Nanobody variants against a DnaB-like helicase domain

The target is the DnaB-like helicase N terminal domain protein from Orientia tsutsugamushi.

Target sequence: MEKDLAKIAPNNIQAEQMILRAILINNRALYNINEFLLPEHFYEPLHGKIYKSINLIISKGISATVISLKNMLGNELVFEEIGGVDYLAKLTTLALS

Starting nanobody, numbered sequentially along the chain: QVQLVESGGGMVQPGGSLRLSCAASGFTDIIIRFSWVRRAPGKGPEWVSDISAVFRRTYYADSVKGRFTISRDNAKNTLYLQMNSLKPEDTALYYCVKRIYFVFSSIVSWGQGTQVTVSS

Structure prediction before any mutation:
């Protein structure tokens, strides 16, 4: 096989997961980031939606958590199709190896 | 376990058009990306285009912007690449690629490829 996985175009999905994880673990991380990072900067549109929702939740004085995000995003068809609550939980709890 | 089968390649004159197809199946509960990657003679793989399976957001390499269009028919589980205004430098073996993203990991599957030849 001459296929070379290293030559697939760069995408930032895992970096986006790391950013969202950092904010969900410690919401104060958003204050260092939100001036420079907009929802439309995310390669994965779902990650953009999550980030926008985090900003909105925090702007209301509420902690952004798996639960508060579920409450805001819970009726979105795409969110449910990808197992959204489980996805959010894994972003915060899955051990990085 | 992912079955990717490309078709639609062939010979075409410069300025011509071809439409590549990729029969693909996938999970609906995980982030999935479909890509076209090409390999020209004597060169390594070059990324051509990418589509988000659910959101339909598309991305293109600069060398093909305005000429190529990626799309997907979810009902038929088929990925397409419409190639217009073809040039000799587009000659390559074109692969359909599926990447499944789990949290902090991914799986990549490649098809067998379909040959596109643009000769003047």
């Amino acid at each position: 096989m001459e296929k070379d996985l290293a030559k697939i175009a760069p995408n930032n999905i895992q970096a986006e997961q790391m950013i969202l994880r950092a904010i969900l673990i410690n919401n104060r991380a958003l204050y260092n980031i939100n001036e420079f990072l907009l929802p439309e900067h995310f390669y994965e549109p779902l990650h953009g939606k999550i980030y926008k929702s985090i900003n909105l939740i925090i702007s209301k004085g509420i902690s952004a958590t798996v639960i508060s995000l579920k409450n805001m995003l819970g009726n979105e068809l795409v969110f449910e199709e990808i197992g959204g609550v489980d996805y959010l939980a894994k972003l915060t709890t899955l051990a990085l190896s | 376990q992912v079955q990717l089968v490309e078709s639609g390649g062939g010979m075409v004159q410069p300025g011509g058009s071809l439409r590549l197809s990729c029969a693909a199946s996938g999970f609906t509960d995980i982030i999935i990306r479909f890509s076209w990657v090409r390999r020209a003679p004597g060169k390594g793989p070059e990324w051509v285009s990418d589509i988000s399976a659910v959101f339909r957001r598309t991305y293109y390499a600069d060398s093909v912007k305005g000429r190529f269009t990626i799309s997907r028919d979810n009902a038929k589980n088929t990925l397409y690449l419409q190639m217009n205004s073809l040039k000799p430098e587009d000659t390559a073996l074109y692969y359909c690629v599926k990447r499944i993203y789990f949290v902090f990991s991914s799986i990549v599957s490649w098809g067998q490829g379909t040959q596109v030849t643009v000769s003047s």

All structures and binding outcomes here come from computed models of the complex, and none is measured.

Does F102Y/F104H damage binding to the target? It does; predicted binding suffers. Both substitutions make aromatic side chains in the binder's CDR3 loop more polar. Neither this design nor the starting one can be placed reliably on the target, so contacts cannot explain the difference. The starting sequence remains the working design, on which the next variant is built.

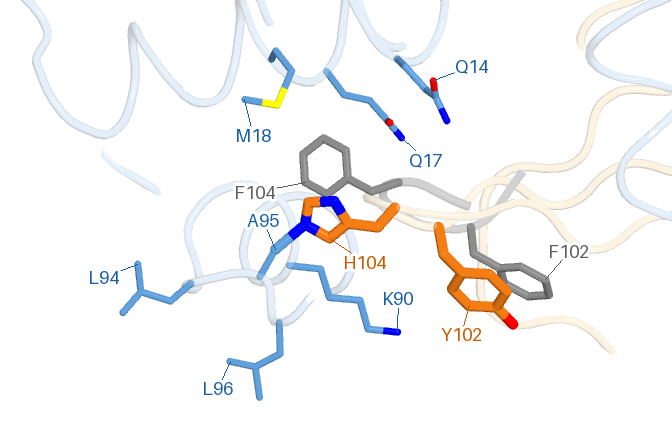
F102Y/F104H near target Gln17, Met18 and Leu96, with old side chains in gray, new ones in orange and target residues in blue. Only one of the repeated predictions is pictured each time, with dashes for its possible hydrogen bonds; the discussion ignores those that don't recur across predictions.

True or false: would R99T outperform the working design? True, it is predicted to do better. With Arg99 in CDR3 the binder's placement is uncertain, whereas with Thr99 it takes a defined position in which the threonine just grazes target Leu5. So slight a contact suggests that the benefit comes from removing a long, charged side chain that fits poorly. R99T is carried forward.

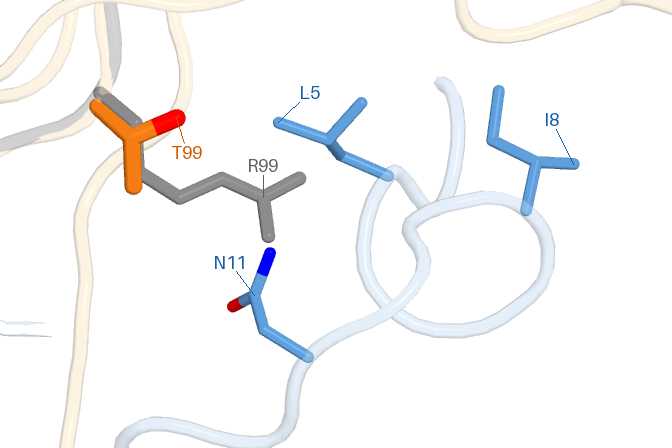
R99T with target Leu5, Ile8 and Asn11.

How would I31M change the binder's engagement with the target? It weakens the modelled engagement. Ile31 in CDR1 rests against target Glu44, Leu46 and Tyr87, and methionine keeps Glu44 and Tyr87 but loses Leu46. The compact, branched isoleucine probably fills this spot better than a flexible chain does, and it stays.

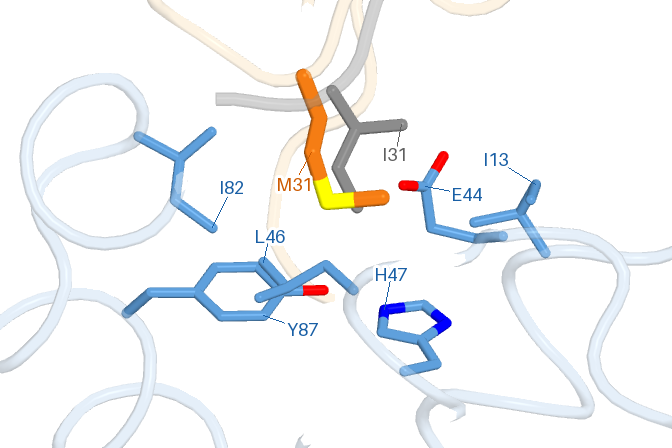
I31M with target Glu44, Leu46, His47 and Tyr87.

Would V103F bind better or worse than the working design? Worse, by prediction. Val103 in CDR3 nestles among target Tyr87, Lys90, Leu91 and Leu94. Phenylalanine lies instead against target Gln17, Met18, Arg21 and Leu96, the patch that binder Phe104 otherwise occupies. New contacts form with target Ile13 and Gln14, but the backbones of binder Phe102 and Phe104 lose their hydrogen bonds to Gln17. The ring seems too large for the valine's site and appears to displace the loop, so Val103 is kept.

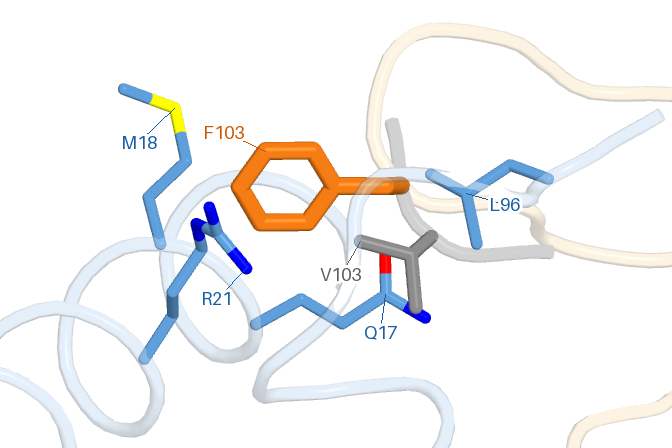
V103F, with the old binder laid onto the new pose, beside target Gln17, Met18, Arg21 and Leu96.

Is R57E worse at binding than the working design? Yes, it is predicted to be far worse. Arg57 in CDR2 leans on target Pro45, and with glutamate there the binder no longer docks reliably. A negative charge may be repelled by nearby target Glu44, although no dependable structure exists to confirm this. The substitution is dropped.

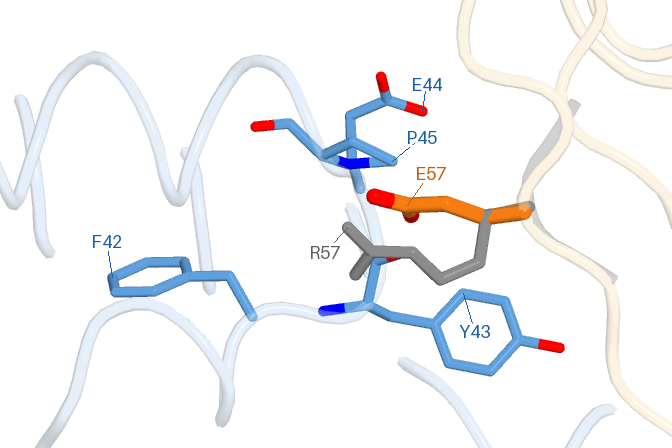
R57E laid onto the earlier design's pose, with target Phe42, Tyr43, Glu44 and Pro45.

Weaker or stronger: the binder with R57L/Y59M? Much weaker in the prediction. In the working design, binder Arg57 touches target Pro45, while binder Tyr59 lies against target Tyr43 and hydrogen bonds to its backbone. With both replaced, the model finds no convincing placement. This part of CDR2 may need side chains that can form hydrogen bonds, but the loss cannot be assigned to either substitution alone. Neither is kept.

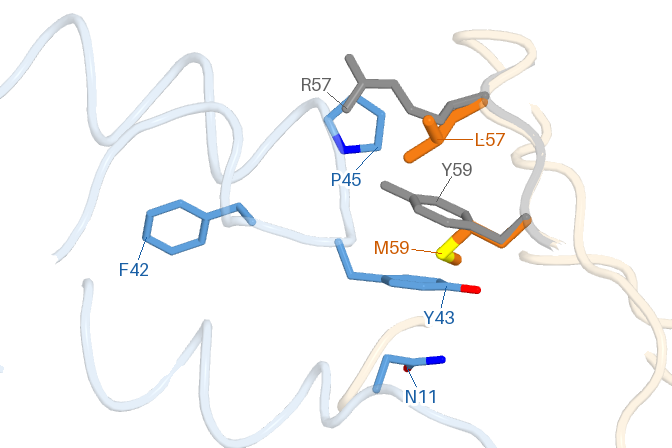
R57L/Y59M laid onto the earlier design's pose, with target Asn11, Phe42, Tyr43 and Pro45.

Does S52Y/F102W damage binding? It does; predicted binding suffers badly. Ser52 in CDR2 sits against target Pro45, and Phe102 in CDR3 bonds through its backbone to target Gln17. Both replacements add bulk, and the complex becomes uncertain. Crowding is a plausible cause, though the pair does not reveal which position is responsible. The working design is unchanged.

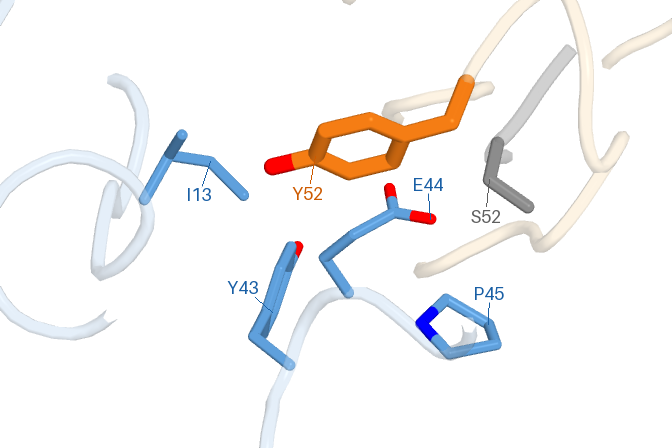
S52Y with target Ile13, Tyr43, Glu44 and Pro45.

True or false: would F104D outperform the working design? False, it is expected to underperform. Binder Phe104 covers target Gln17, Met18, Arg21 and Leu96 and makes a backbone hydrogen bond to Gln17. Aspartate trades all of this for a salt bridge with Arg21, while binder Arg57 gains a hydrogen bond to the backbone of target Phe42. The charge pair apparently cannot repay the loss of the surface buried by the ring, so Phe104 stays.

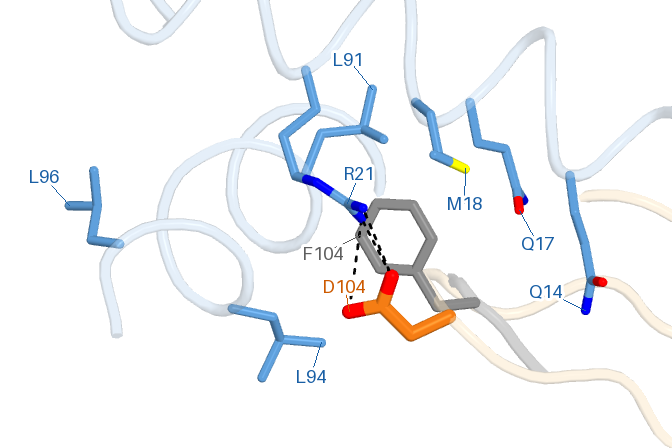
F104D with target Gln17, Met18, Arg21 and Leu96.

How would R33Y change engagement with the target? It strengthens the computed engagement. Arg33 in CDR1 contacts target Tyr43 and forms a salt bridge with target Glu44. Tyrosine lies against both residues and hydrogen bonds to Glu44, although binder Ile31 loses touch with target Leu46. A rigid ring with a polar tip probably fits this surface more closely while still giving the glutamate a partner. R33Y joins R99T in the working design.

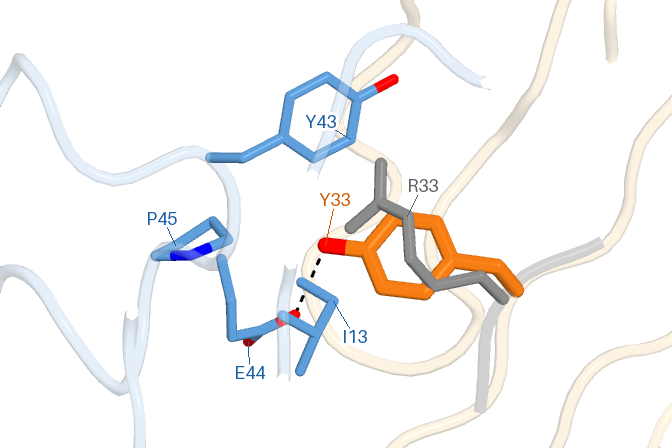
R33Y with target Ile13, Tyr43, Glu44 and Pro45.

Would Y33R/V103L bind better or worse than the working design? Far worse, according to the model. Binder Tyr33 had engaged target Tyr43 and Glu44, and binder Val103 the patch around target Tyr87 and Leu91, but this design has no trustworthy placement. Restoring arginine undoes the previous gain. Yet the earlier design with Arg33 and Val103 does dock, which suggests that leucine adds harm of its own, perhaps because it too is oversized here. Both substitutions are discarded.

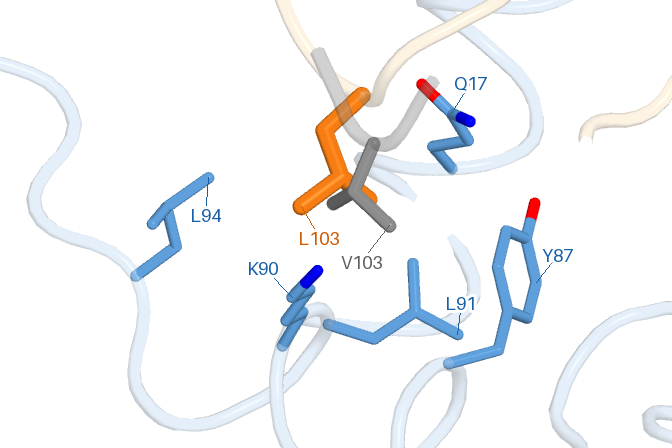
V103L laid onto the earlier design's pose, with target Tyr87, Lys90, Leu91 and Leu94.

Is T28Y worse at binding than the working design? No, their predictions are comparable. Neither threonine nor tyrosine at this CDR1 position makes a consistent contact with the target. Elsewhere, binder Val37 takes over from Val108 in touching target Leu5. An added ring seems to offer little when it has nothing to rest on, and Thr28 is retained.

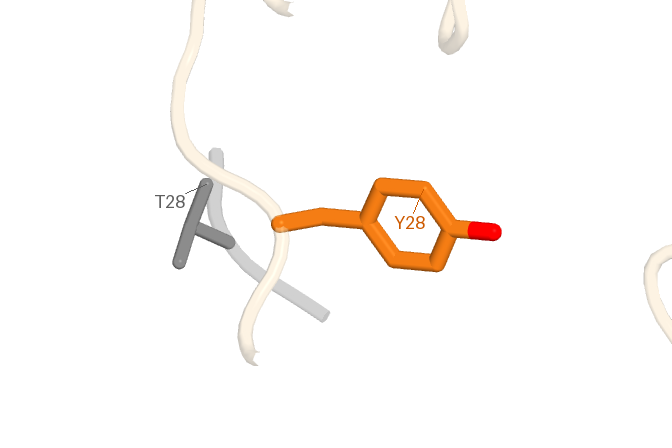
T28Y, with no target residue close enough to be drawn.

Weaker or stronger: the binder with D29F/I30L? Its predicted binding is much weaker. Binder Asp29 has no lasting target contact, whereas phenylalanine reaches target Glu81. Binder residue 30 only brushes target Ile82, whether it is isoleucine or leucine. These contacts do not explain so large a drop, and the pair is set aside.

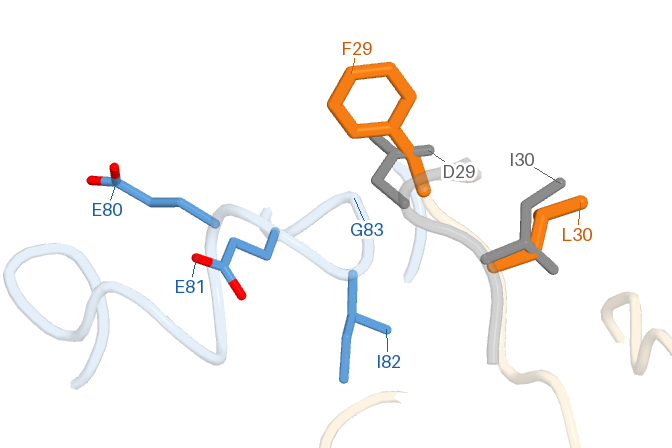
D29F/I30L with target Glu80, Glu81, Ile82 and Gly83.

Does D29H/I32T damage binding? It doesn't; predicted binding improves. Neither CDR1 position holds a steady contact with the target before or after, but neighboring Ile31 regains its contact with target Leu46. The effect may be indirect, through the shape of the loop or the removal of a negative charge near target Glu80 and Glu81. The two contributions cannot be separated, and both substitutions enter the working design.

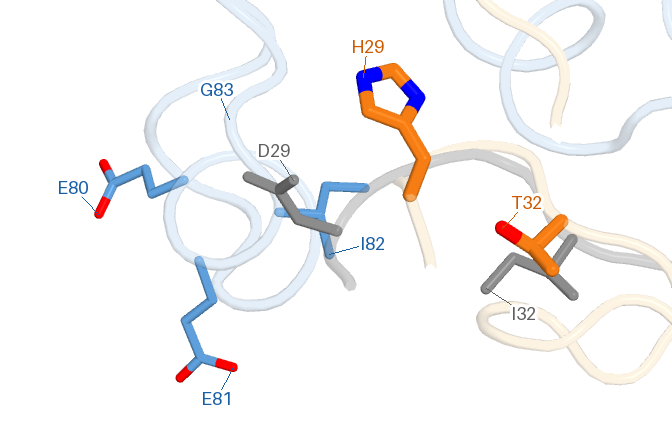
D29H/I32T with target Glu80, Glu81, Ile82 and Gly83.

True or false: would R57Q/Y59H outperform the working design? False, the two are predicted to tie. Binder Arg57 now touches target Tyr43 and Pro45 and hydrogen bonds to the Tyr43 backbone, and glutamine keeps only Pro45. At binder position 59, histidine gives up target Pro10 but stays against Tyr43 and adds a hydrogen bond to it. Some contacts with target Met1, Glu2 and Leu5 also disappear. A positive charge at 57 thus seems dispensable, at least alongside His59, but the tie leaves the working design as it is.

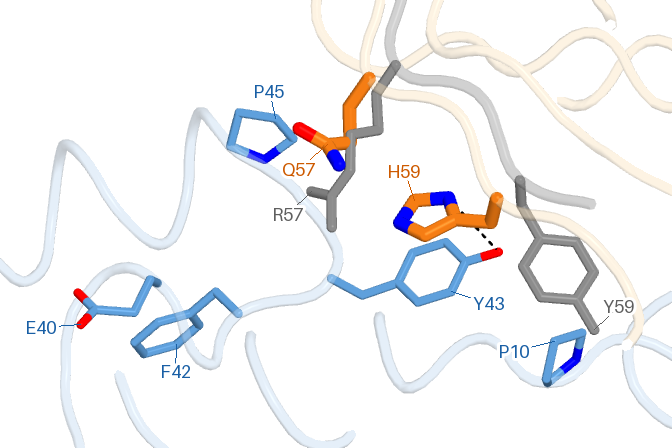
R57Q/Y59H with target Pro10, Phe42, Tyr43 and Pro45.

How would F55P change engagement with the target? It weakens engagement in the model. Phe55 in CDR2 spans target Pro45, Leu46 and Ile82, while proline reaches only Pro45. Nearby, binder Tyr59 replaces Arg57 in bonding to the backbone of target Tyr43, and binder Asp50 and Trp47 stop packing against target Tyr43 and Leu5, respectively. Proline probably leaves a hydrophobic patch uncovered and may also reshape the loop, so Phe55 stays.

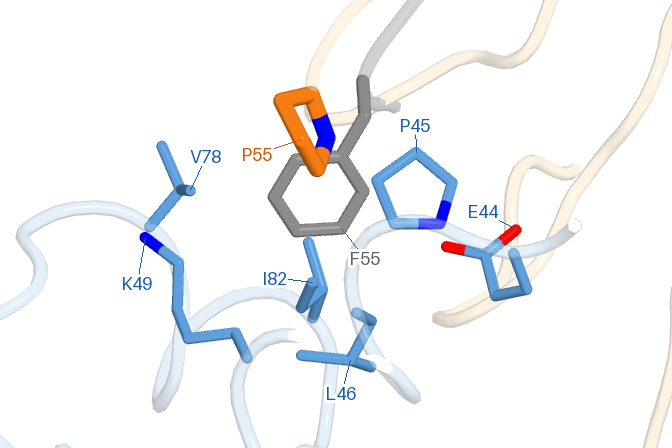
F55P with target Pro45, Leu46 and Ile82.

Would T99E bind better or worse than the working design? It is predicted to bind worse. The light touch of binder Thr99 on target Leu5 disappears, as does that residue's contact with binder Trp47. Binder Tyr59 leaves target Pro10 and again takes over the hydrogen bond from Arg57. Since arginine and glutamate both fare worse than threonine, position 99 appears to suit a small, uncharged side chain. Thr99 is kept.

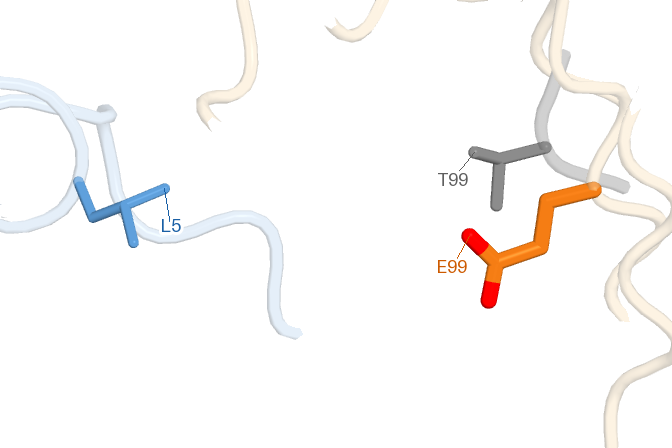
T99E with target Leu5.

The best design overall carries D29H/I32T/R33Y/R99T. It is predicted to bind far better than the starting nanobody, and its interface is modelled with confidence.

Final sequence: QVQLVESGGGMVQPGGSLRLSCAASGFTHIITYFSWVRRAPGKGPEWVSDISAVFRRTYYADSVKGRFTISRDNAKNTLYLQMNSLKPEDTALYYCVKTIYFVFSSIVSWGQGTQVTVSS

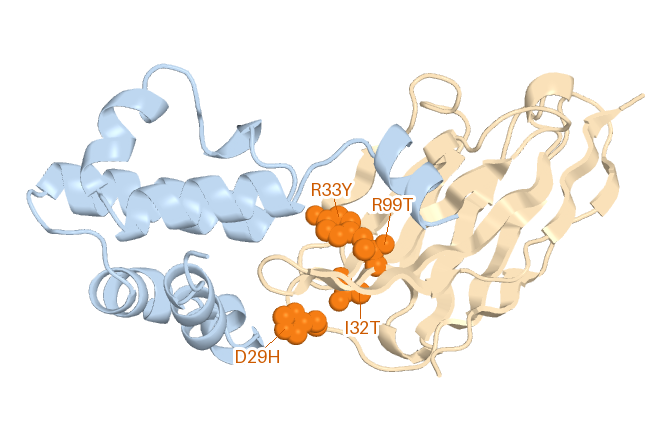
The whole final complex, with the target in pale blue, the binder in pale orange and the side chains that differ from the start as orange spheres.

The predictions favor a binder that surrounds target Tyr43, Glu44, Pro45 and Leu46 with CDR1 and CDR2. On the binder, that means a branched hydrophobic residue at 31, a tyrosine at 33 to hydrogen bond with target Glu44, and a phenylalanine at 55 to reach target Leu46 and Ile82. Binder positions 57 and 59 do best with side chains capable of hydrogen bonding, either arginine with tyrosine or glutamine with histidine. His29 and Thr32 help as a pair without steadily touching the target.

In CDR3, the models prefer a small neutral residue at 99, a compact valine at 103 against target Tyr87, Lys90 and Leu91, and a phenylalanine at 104 against target Met18 and Arg21. The backbone at 102 and 104 should stay within hydrogen bonding reach of target Gln17. The binder's framework residues Pro45, Trp47 and Trp110 also cover the target's N-terminal stretch, though no substitution tests them.

The predictions argue against long charged residues at binder position 99, a negative charge at 57, extra bulk at 103 and loss of the aromatic rings at 55 or 104. They also disfavor R57L/Y59M, S52Y/F102W, D29F/I30L and F102Y/F104H, each judged only as a pair.